Side-chain swaps in a nanobody against a Candidatus Roizmanbacteria endonuclease

The surface covered by the nanobody lay along an exposed β-strand of the target, an endonuclease from Candidatus Roizmanbacteria. It combined hydrophobic and acidic side chains on that strand with a tryptophan near the C terminus.

Target sequence: MHYFYILRCSGNSLYCGQTTSIGRRIKEHNEDPKKSARYTWGRRPVRLVYFEEYKTLSDVLKRELEVKSWTKKKKELLVESWKAGKK

Starting nanobody: QVQLQESGGGLVAAGGSLRLSCAASGNFRRIAATGWYRQAPGKERELVASIFYFGTTYYADSVKGRFTISRDNAKNTVYLAMASLKPEDTAVYYCAARLLERLPGGRTVPRPDAYWGQGTQVTVSS

Here is the predicted structure of the unmutated complex.
Amino acid sequence: MHYFYILRCSGNSLYCGQTTSIGRRIKEHNEDPKKSARYTWGRRPVRLVYFEEYKTLSDVLKRELEVKSWTKKKKELLVESWKAGKK
Amino acid sequence: QVQLQESGGGLVAAGGSLRLSCAASGNFRRIAATGWYRQAPGKERELVASIFYFGTTYYADSVKGRFTISRDNAKNTVYLAMASLKPEDTAVYYCAARLLERLPGGRTVPRPDAYWGQGTQVTVSS
């Protein structure tokens, strides 16, 4: 199983990635300078705020590229959509 | 469809503790995330704490160190343990959940809508 994910960084920015293991990858971002990303390492702590599952690497890579091309506002709408459902 | 039922609210003196429960029932496969929100009179609803399918947790700065979110998967129940309560914690507390939805082509995504409970009142007297 392949995951597209979005992290909230300490400066309130967003980071998008893909992985086969969300738990391991978040730990790497926060705790392992060799396996983290430069962007997230300098903006720790980071936390998961969104994810999607895909059966294939090809499909998750397409989704990652798509969302990375979005404005911050559009990424924020995706992240906040689960917060907005009420009544 | 899912129903969320909050319980455990009430009146408590400052410095006291409460544990809120959010029991999920109905026809669903997996919950992507469950969050506790609160709304005080005249204020906007704010996220207090959340727990994701993979166990990652979040806490608002105003409650960090005092509140603990946890999950019992066997009971489909999420808890908010609240300690060292202050008058400013007084609010209606709501749980909300996003379900995972399986789409054609083997893709699974969080639904765009959250499901909300009816809320439980927490009142902290000074």

All structures and outcomes described here came from computation, and none was measured in an assay. Residues were numbered sequentially along each chain, without an antibody scheme.

In the starting model, the binder's CDR2 covered target Arg47 to Val49, CDR3 ran alongside target Tyr50 to Tyr54, and CDR1 reached target Phe51, Glu53 and Trp82. Each round altered the best design so far, called the parent, and was compared with it.

In round 1, swapping tyrosine 58 to proline gave a lower predicted affinity than the parent's. The CDR2 tyrosine had rested against target Arg47, and the variant could not be placed reliably. Losing the ring or constraining the backbone may have been costly in this parent, which was retained.

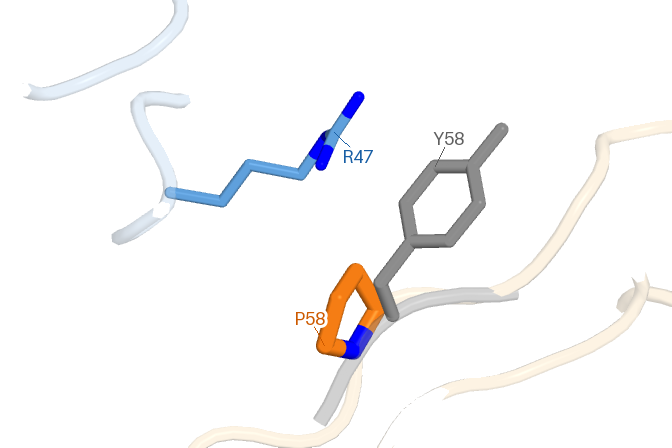
Tyrosine 58 to proline near target Arg47, with the variant laid onto the parent's pose (old side chain gray, new one orange, target residues blue). Each close-up shows one of several predicted models, with close polar atoms joined by dashes; the text follows the consensus of the predictions, so the two can differ.

Round 2 changed threonine 108 to arginine, proline 110 to tryptophan and alanine 114 to tyrosine: a worse binder, by prediction. Binder Thr108 had paired its backbone with target Glu53, and binder Pro110 had lain against target Tyr50 and Phe51. No dependable complex emerged, possibly because the larger side chains kept CDR3 off the strand.

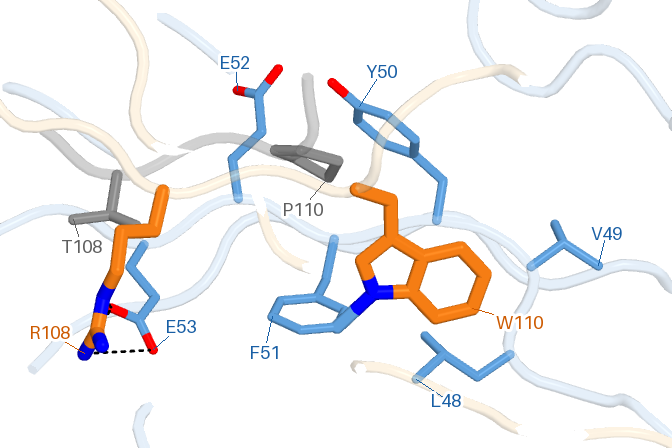
Proline 110 to tryptophan and threonine 108 to arginine, beside target Leu48 to Glu53.

Were the binder to change arginine 30 to leucine, tyrosine 58 to arginine and valine 109 to tyrosine, as in round 3, the expected result would be a large loss of binding. Leucine could not keep the salt bridge from binder Arg30 to target Glu53, and the new arginine might have repelled target Arg47. Binder Val109 had touched target Glu52. The variant's position was uncertain, and the parent stood.

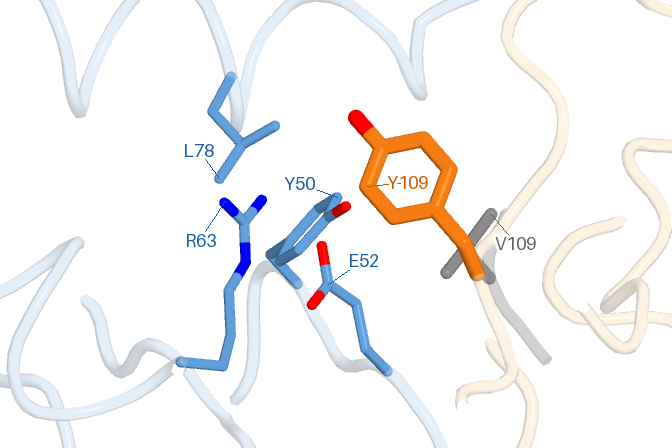
Valine 109 to tyrosine, with target Tyr50, Glu52, Arg63 and Leu78.

In round 4, the arginine 98 to asparagine variant had a higher predicted affinity than the parent. The CDR3 arginine had hydrogen-bonded to target Ser81, whereas asparagine bonded to the backbone of target Trp82 and stayed against that residue. Elsewhere, binder Tyr53 gained hydrogen bonds to target Tyr3 and Glu53, suggesting that the shorter side chain let the nanobody settle differently. This variant became the parent.

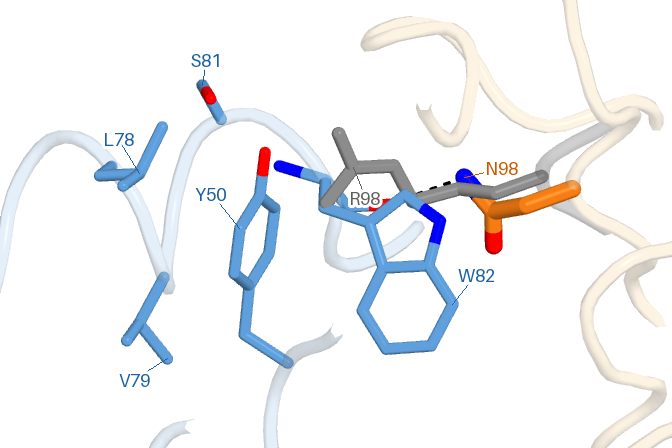
Arginine 98 to asparagine, with target Tyr50, Ser81 and Trp82.

Round 5 changed phenylalanine 54 to tyrosine, asparagine 98 to glycine and glycine 106 to alanine: a far worse predicted binder, with no reliable placement. Binder Phe54 had sat among target Ile22, Leu48 and Phe51, an oily site where a hydroxyl might lack a partner. Glycine removed the amide that had bonded to target Trp82, and alanine may have disturbed the backbone bond from binder Gly106 to target Lys55.

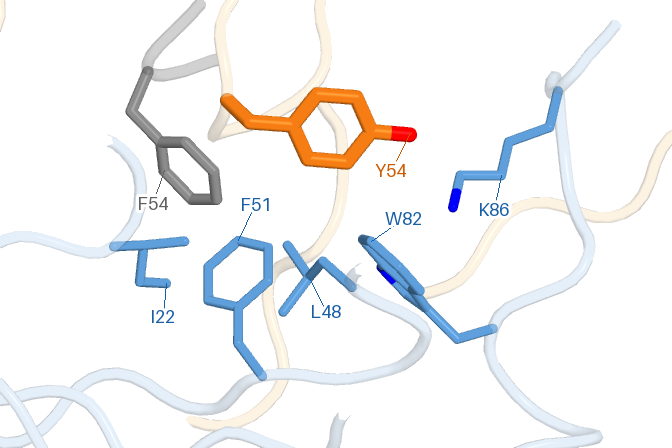
Phenylalanine 54 to tyrosine, with target Ile22, Leu48 and Phe51.

Taking on alanine 96 to leucine, arginine 107 to lysine and proline 112 to serine in round 6 brought a large computed loss of binding. Binder Arg107 had formed a salt bridge with target Glu52 and both hydrogen-bonded to and leaned on target Tyr54. Lysine kept the charge without the flat guanidinium group. The other positions had made little contact but may have shaped CDR3, and the uncertain model could not separate these causes.

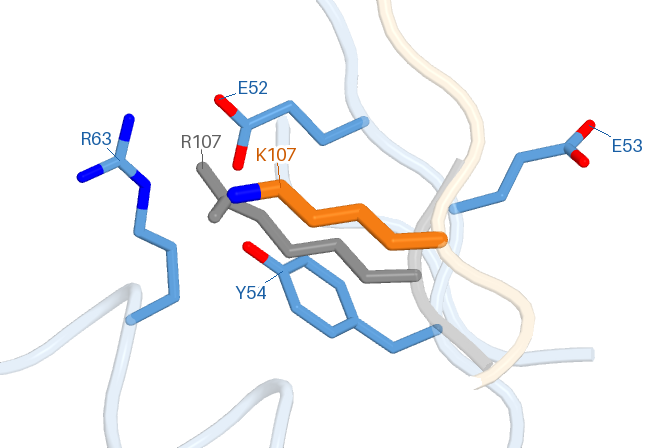
Arginine 107 to lysine, with target Glu52, Glu53, Tyr54 and Arg63.

With phenylalanine 52 to valine, arginine 107 to tryptophan and arginine 111 to phenylalanine, the round 7 variant's predicted affinity was far below the parent's. Binder Phe52 had spanned target Leu48, Phe51 and Trp82, probably beyond valine's reach, and tryptophan offered no charge to target Glu52. Binder Arg111 had only grazed target Trp82. No convincing arrangement was found.

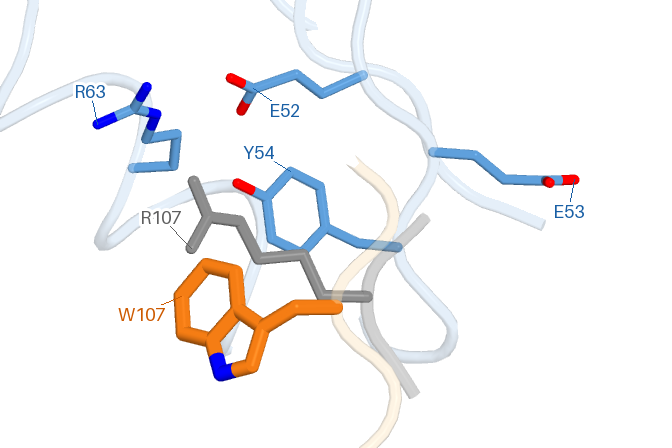
Arginine 107 to tryptophan, with target Glu52, Glu53, Tyr54 and Arg63.

Round 8 changed tyrosine 53 to isoleucine, asparagine 98 to arginine and threonine 108 to serine: a better binder, as modelled. Binder Ile53 gave up the tyrosine's hydrogen bonds but stayed on target Phe51, while binder Phe54 regained target Tyr3. The arginine bonded to the backbone of target Ser81 and Trp82, and the serine preserved the pairing with target Glu53. Binder Arg107 lost its polar bonds but also its closeness to the like-charged target Arg63. No single swap could be credited, and all were carried forward.

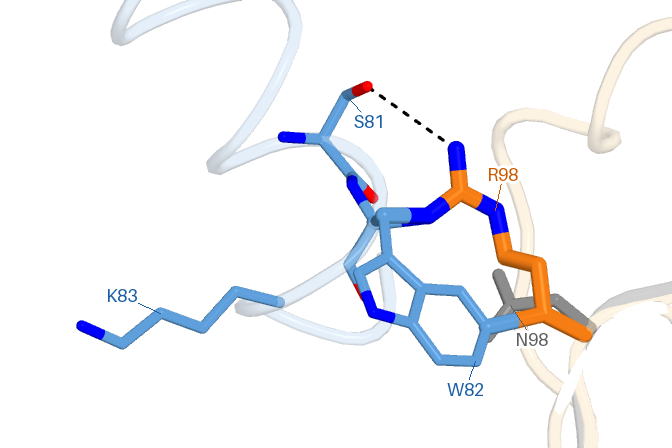
Asparagine 98 to arginine, with target Ser81, Trp82 and Lys83.

Were this parent to change alanine 33 to arginine, phenylalanine 52 to aspartate and serine 108 to threonine, as in round 9, binding would be predicted to fall sharply. The arginine still touched target Trp82 and the threonine still paired with target Glu53. Aspartate, however, all but abandoned the phenylalanine's contacts with target Leu48, Val49 and Phe51. Charged groups plausibly suited this hydrophobic patch poorly.

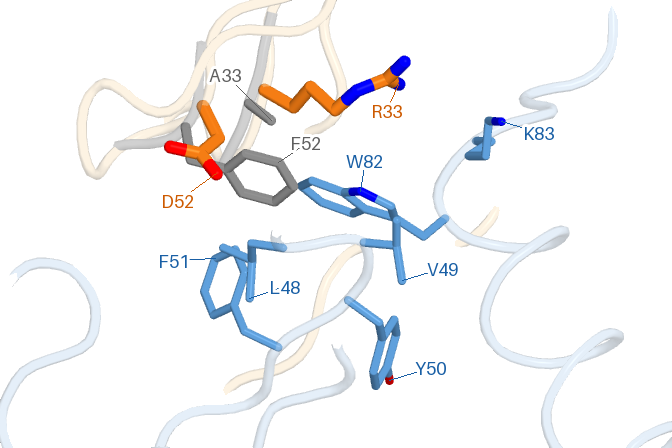
Phenylalanine 52 to aspartate and alanine 33 to arginine, with target Leu48, Val49, Phe51 and Trp82.

In round 10, alanine 33 to tyrosine, arginine 98 to asparagine and alanine 114 to proline left predicted affinity about the same. Binder Tyr33 and Asn98 both remained on target Trp82. Binder residue 114 shifted from target Gly85 to Ala84, and binder Trp116 lost its hydrogen bond to target Gly85. There was apparently room for a large side chain at binder position 33, but the parent was kept.

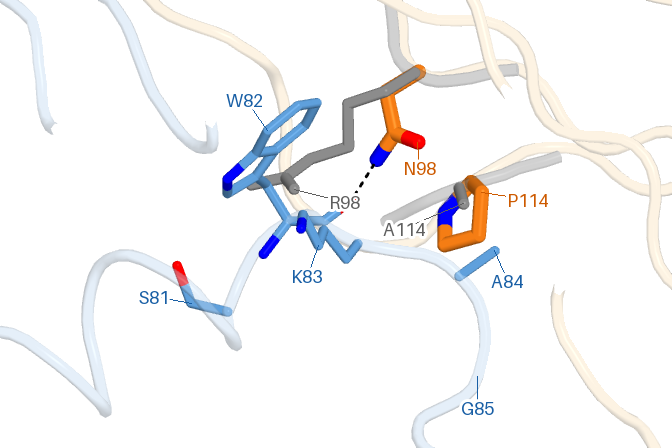
Arginine 98 to asparagine and alanine 114 to proline, beside target Ser81 to Gly85.

Round 11 changed phenylalanine 54 to tryptophan, serine 108 to histidine and proline 112 to tyrosine: a much poorer binder in the prediction. Binder Phe54 had fitted among target Tyr3, Ile22, Leu48 and Phe51, while the serine had paired with target Glu53 and the proline had skimmed target Ser81. Every swap added bulk, so crowding was plausible, though no trustworthy structure showed it.

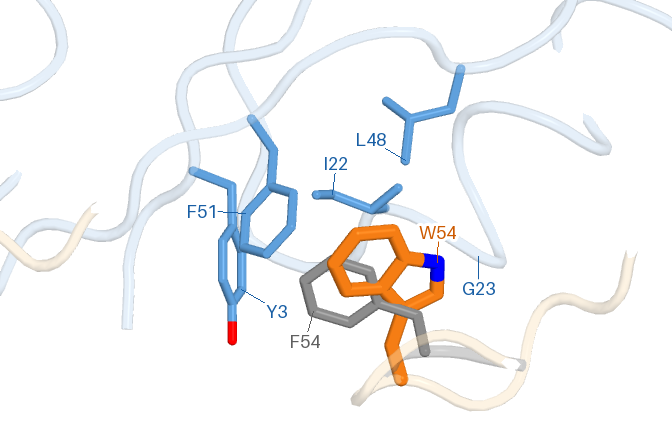
Phenylalanine 54 to tryptophan, with target Tyr3, Ile22, Leu48 and Phe51.

Adopting phenylalanine 52 to tyrosine, arginine 98 to asparagine and glycine 105 to aspartate in round 12 produced a large predicted loss of binding. Binder Tyr52 hydrogen-bonded to the backbone of target Leu48 and met Trp82, but left target Val49 and Phe51. The aspartate found no steady partner where glycine had brushed target Lys55. Since the asparagine made its usual bond to target Trp82 and had been tolerated before, the other swaps were likelier causes.

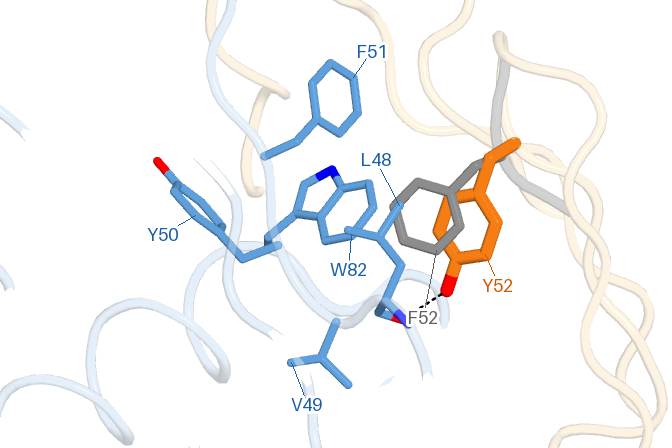
Phenylalanine 52 to tyrosine, with target Leu48, Val49, Phe51 and Trp82.

The round 13 variant, with arginine 30 to histidine, glycine 105 to asparagine and aspartate 113 to leucine, had a far lower computed affinity and no well-defined binding mode. Histidine, shorter and mostly neutral, was unlikely to sustain the arginine's salt bridge to target Glu53. Binder Gly105 and Asp113 had made little or no contact, so any effect there may have come through loop shape.

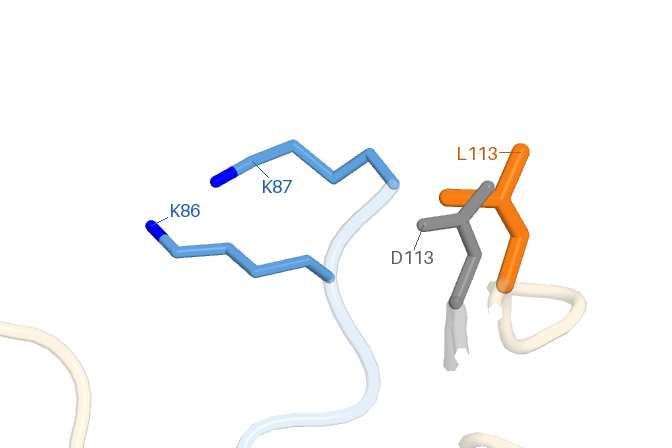
Aspartate 113 to leucine, with target Lys86 and Lys87.

Round 14 changed phenylalanine 52 to tyrosine, threonine 56 to alanine and glycine 106 to lysine: a far weaker binder, as computed. Binder Tyr52 again lost target Val49 and Phe51, suggesting that the hydroxyl displaced the ring. Alanine forfeited the threonine's faint contact with target Gly23, Ile26 and Leu48. The lysine made a backbone bond to target Lys55, but added positive charge near it.

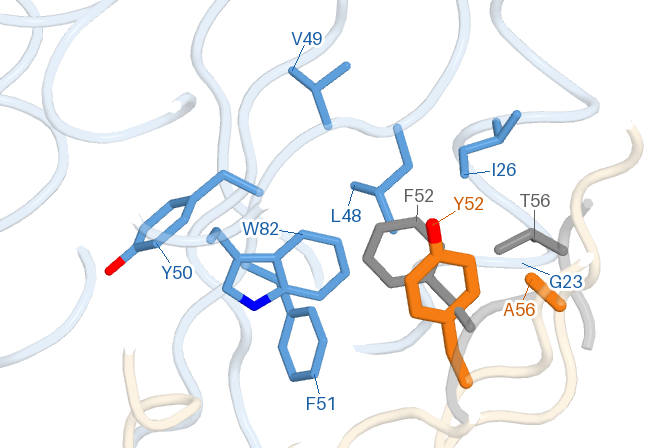
Phenylalanine 52 to tyrosine and threonine 56 to alanine, with target Gly23, Ile26, Leu48 and Phe51.

Were the binder to change alanine 33 to isoleucine, phenylalanine 52 to tryptophan and arginine 98 to asparagine, as in round 15, the expected result would be improved binding. Binder Trp52 held target Leu48, Val49 and Phe51 and also reached Trp82, which binder Ile33 and Asn98 touched as well. Binder Arg107 recovered its hydrogen bond to target Tyr54. Fuller burial of the target's tryptophan may have helped, and this variant became the parent.

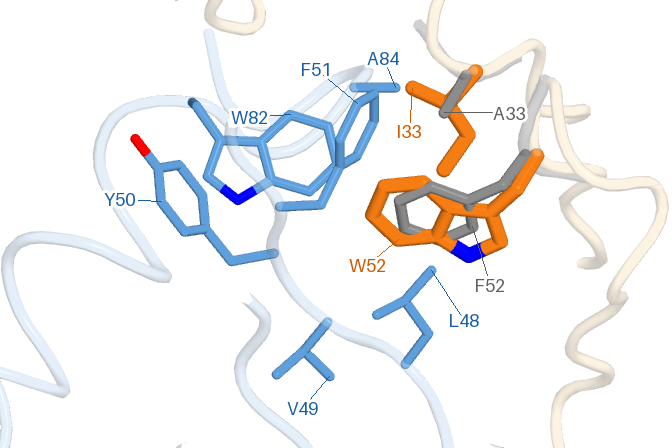
Phenylalanine 52 to tryptophan and alanine 33 to isoleucine, with target Leu48, Val49, Phe51 and Trp82.

In round 16, isoleucine 53 to tyrosine, threonine 56 to valine and tyrosine 58 to proline put predicted affinity far below the parent's. Binder Tyr53 gained a hydrogen bond to target Glu53, but the valine only skirted target Ile22, Gly23 and Ile26, and the proline lost target Arg47. Binder Ala32 also left target Phe51, and binder Phe54 left target Tyr3, as though the interface had loosened.

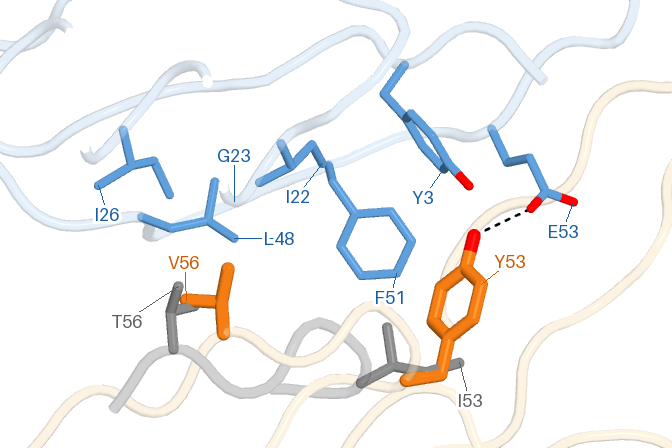
Isoleucine 53 to tyrosine and threonine 56 to valine, with target Tyr3, Ile26, Phe51 and Glu53.

Round 17 changed tryptophan 52 to phenylalanine, threonine 56 to valine and tyrosine 58 to proline: a better predicted binder, and the new parent. Binder Phe52 released target Trp82 but kept Leu48, Val49 and Phe51. Valine now nestled against target Ile26 and Leu48, and proline held target Arg47. CDR3 gained a backbone bond to target Lys55 and a salt bridge to target Glu52. This variant differed from that of round 16 only at binder positions 52 and 53, so the fit of the valine and proline appeared to depend on those neighbors.

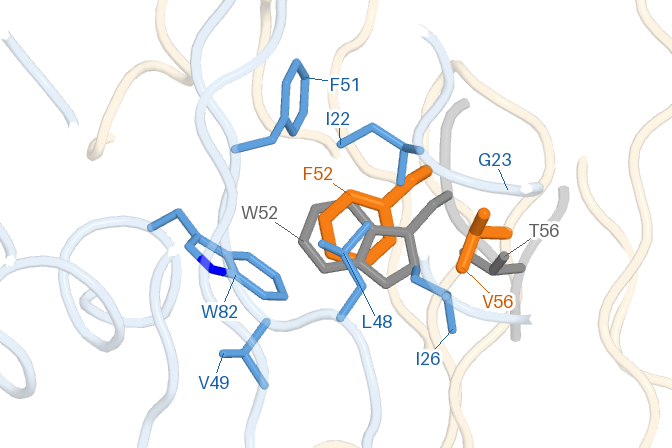
Tryptophan 52 to phenylalanine and threonine 56 to valine, with target Ile26, Leu48, Phe51 and Trp82.

Introducing arginine 30 to tyrosine, arginine 102 to tyrosine and serine 108 to tyrosine in round 18 led to a steep predicted loss of binding and an uncertain complex. Removing binder Arg102 might have eased repulsion from target Lys55. Any such benefit was presumably outweighed by losing the Arg30 salt bridge from the binder to target Glu53, or by adding a ring where the backbones had paired.

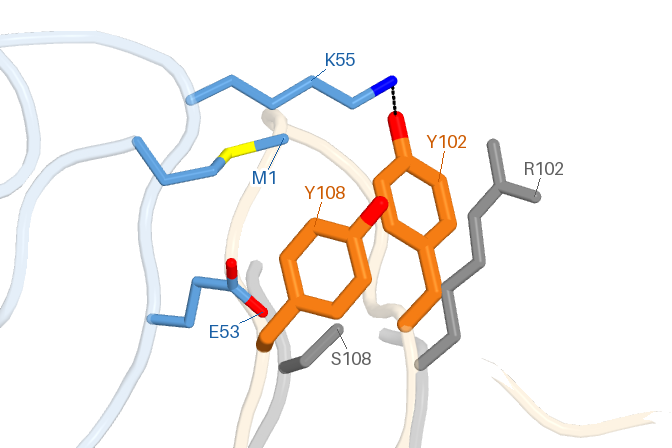
Serine 108 to tyrosine and arginine 102 to tyrosine, with target Met1, Glu53 and Lys55.

With phenylalanine 54 to tryptophan, serine 108 to valine and proline 112 to tryptophan, the round 19 variant had a much lower modelled affinity and was set aside. The phenylalanine had lodged among target Tyr3, Ile22 and Phe51, the serine had paired with target Glu53, and the proline had lightly touched target Ser81 and Trp82. As in round 11, enlarging these positions together left no credible placement, perhaps through crowding.

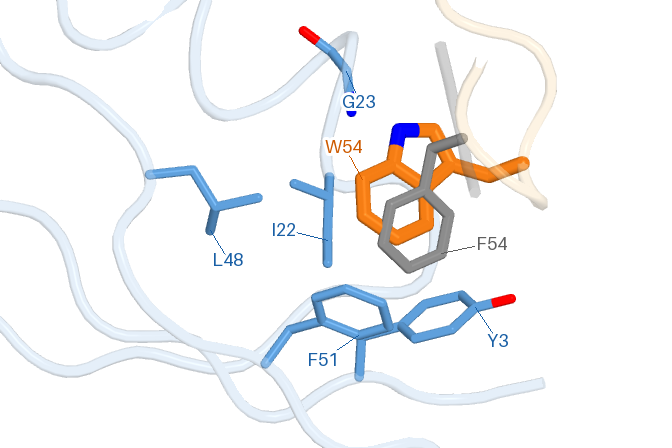
Phenylalanine 54 to tryptophan, with target Tyr3, Ile22, Leu48 and Phe51.

The best design overall came from round 17. It had a confidently modelled interface and was predicted to bind far better than the start. It carried alanine 33 to isoleucine, tyrosine 53 to isoleucine, threonine 56 to valine, tyrosine 58 to proline, arginine 98 to asparagine and threonine 108 to serine.

Final nanobody: QVQLQESGGGLVAAGGSLRLSCAASGNFRRIAITGWYRQAPGKERELVASIFIFGVTPYADSVKGRFTISRDNAKNTVYLAMASLKPEDTAVYYCAANLLERLPGGRSVPRPDAYWGQGTQVTVSS

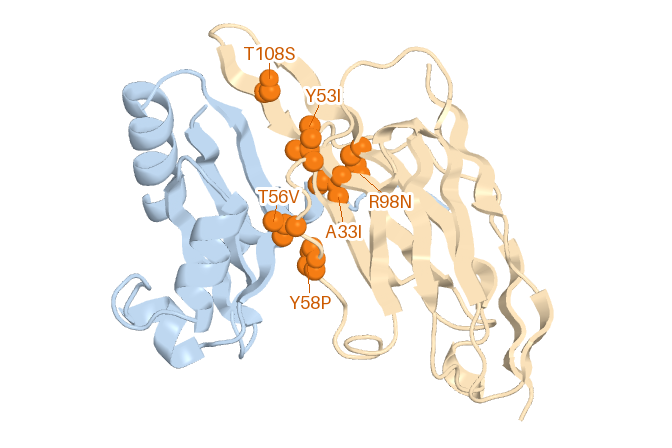
The final complex, with the target pale blue, the binder pale orange and side chains that differ from the start as orange spheres.

The predictions favored a hydrophobic CDR2 over target Ile22, Ile26, Leu48, Val49 and Phe51. In the binder, that meant phenylalanine or tryptophan at 52, isoleucine at 53 and phenylalanine at 54, with Val56 and Pro58 succeeding only alongside Phe52 and Ile53. Target Trp82 was well served by binder Ile33 and by a donor at 98, asparagine or arginine, that reached its backbone. Along the acidic part of the strand, the favored binders kept Arg30 and Arg107 facing the target's glutamates, with Gly106, a small serine or threonine at 108, and Pro110 lying against the strand.

The predictions disfavored variants with valine, aspartate or tyrosine at binder position 52, larger rings at 54, bulky residues at 108, or replacements for Arg30, Arg107 or Pro112. These swaps always came with others, so each warning remained an inference. Overall, the models favored close nonpolar cover of target Leu48, Phe51 and Trp82, and a new hydrogen bond did not make up for loosening it.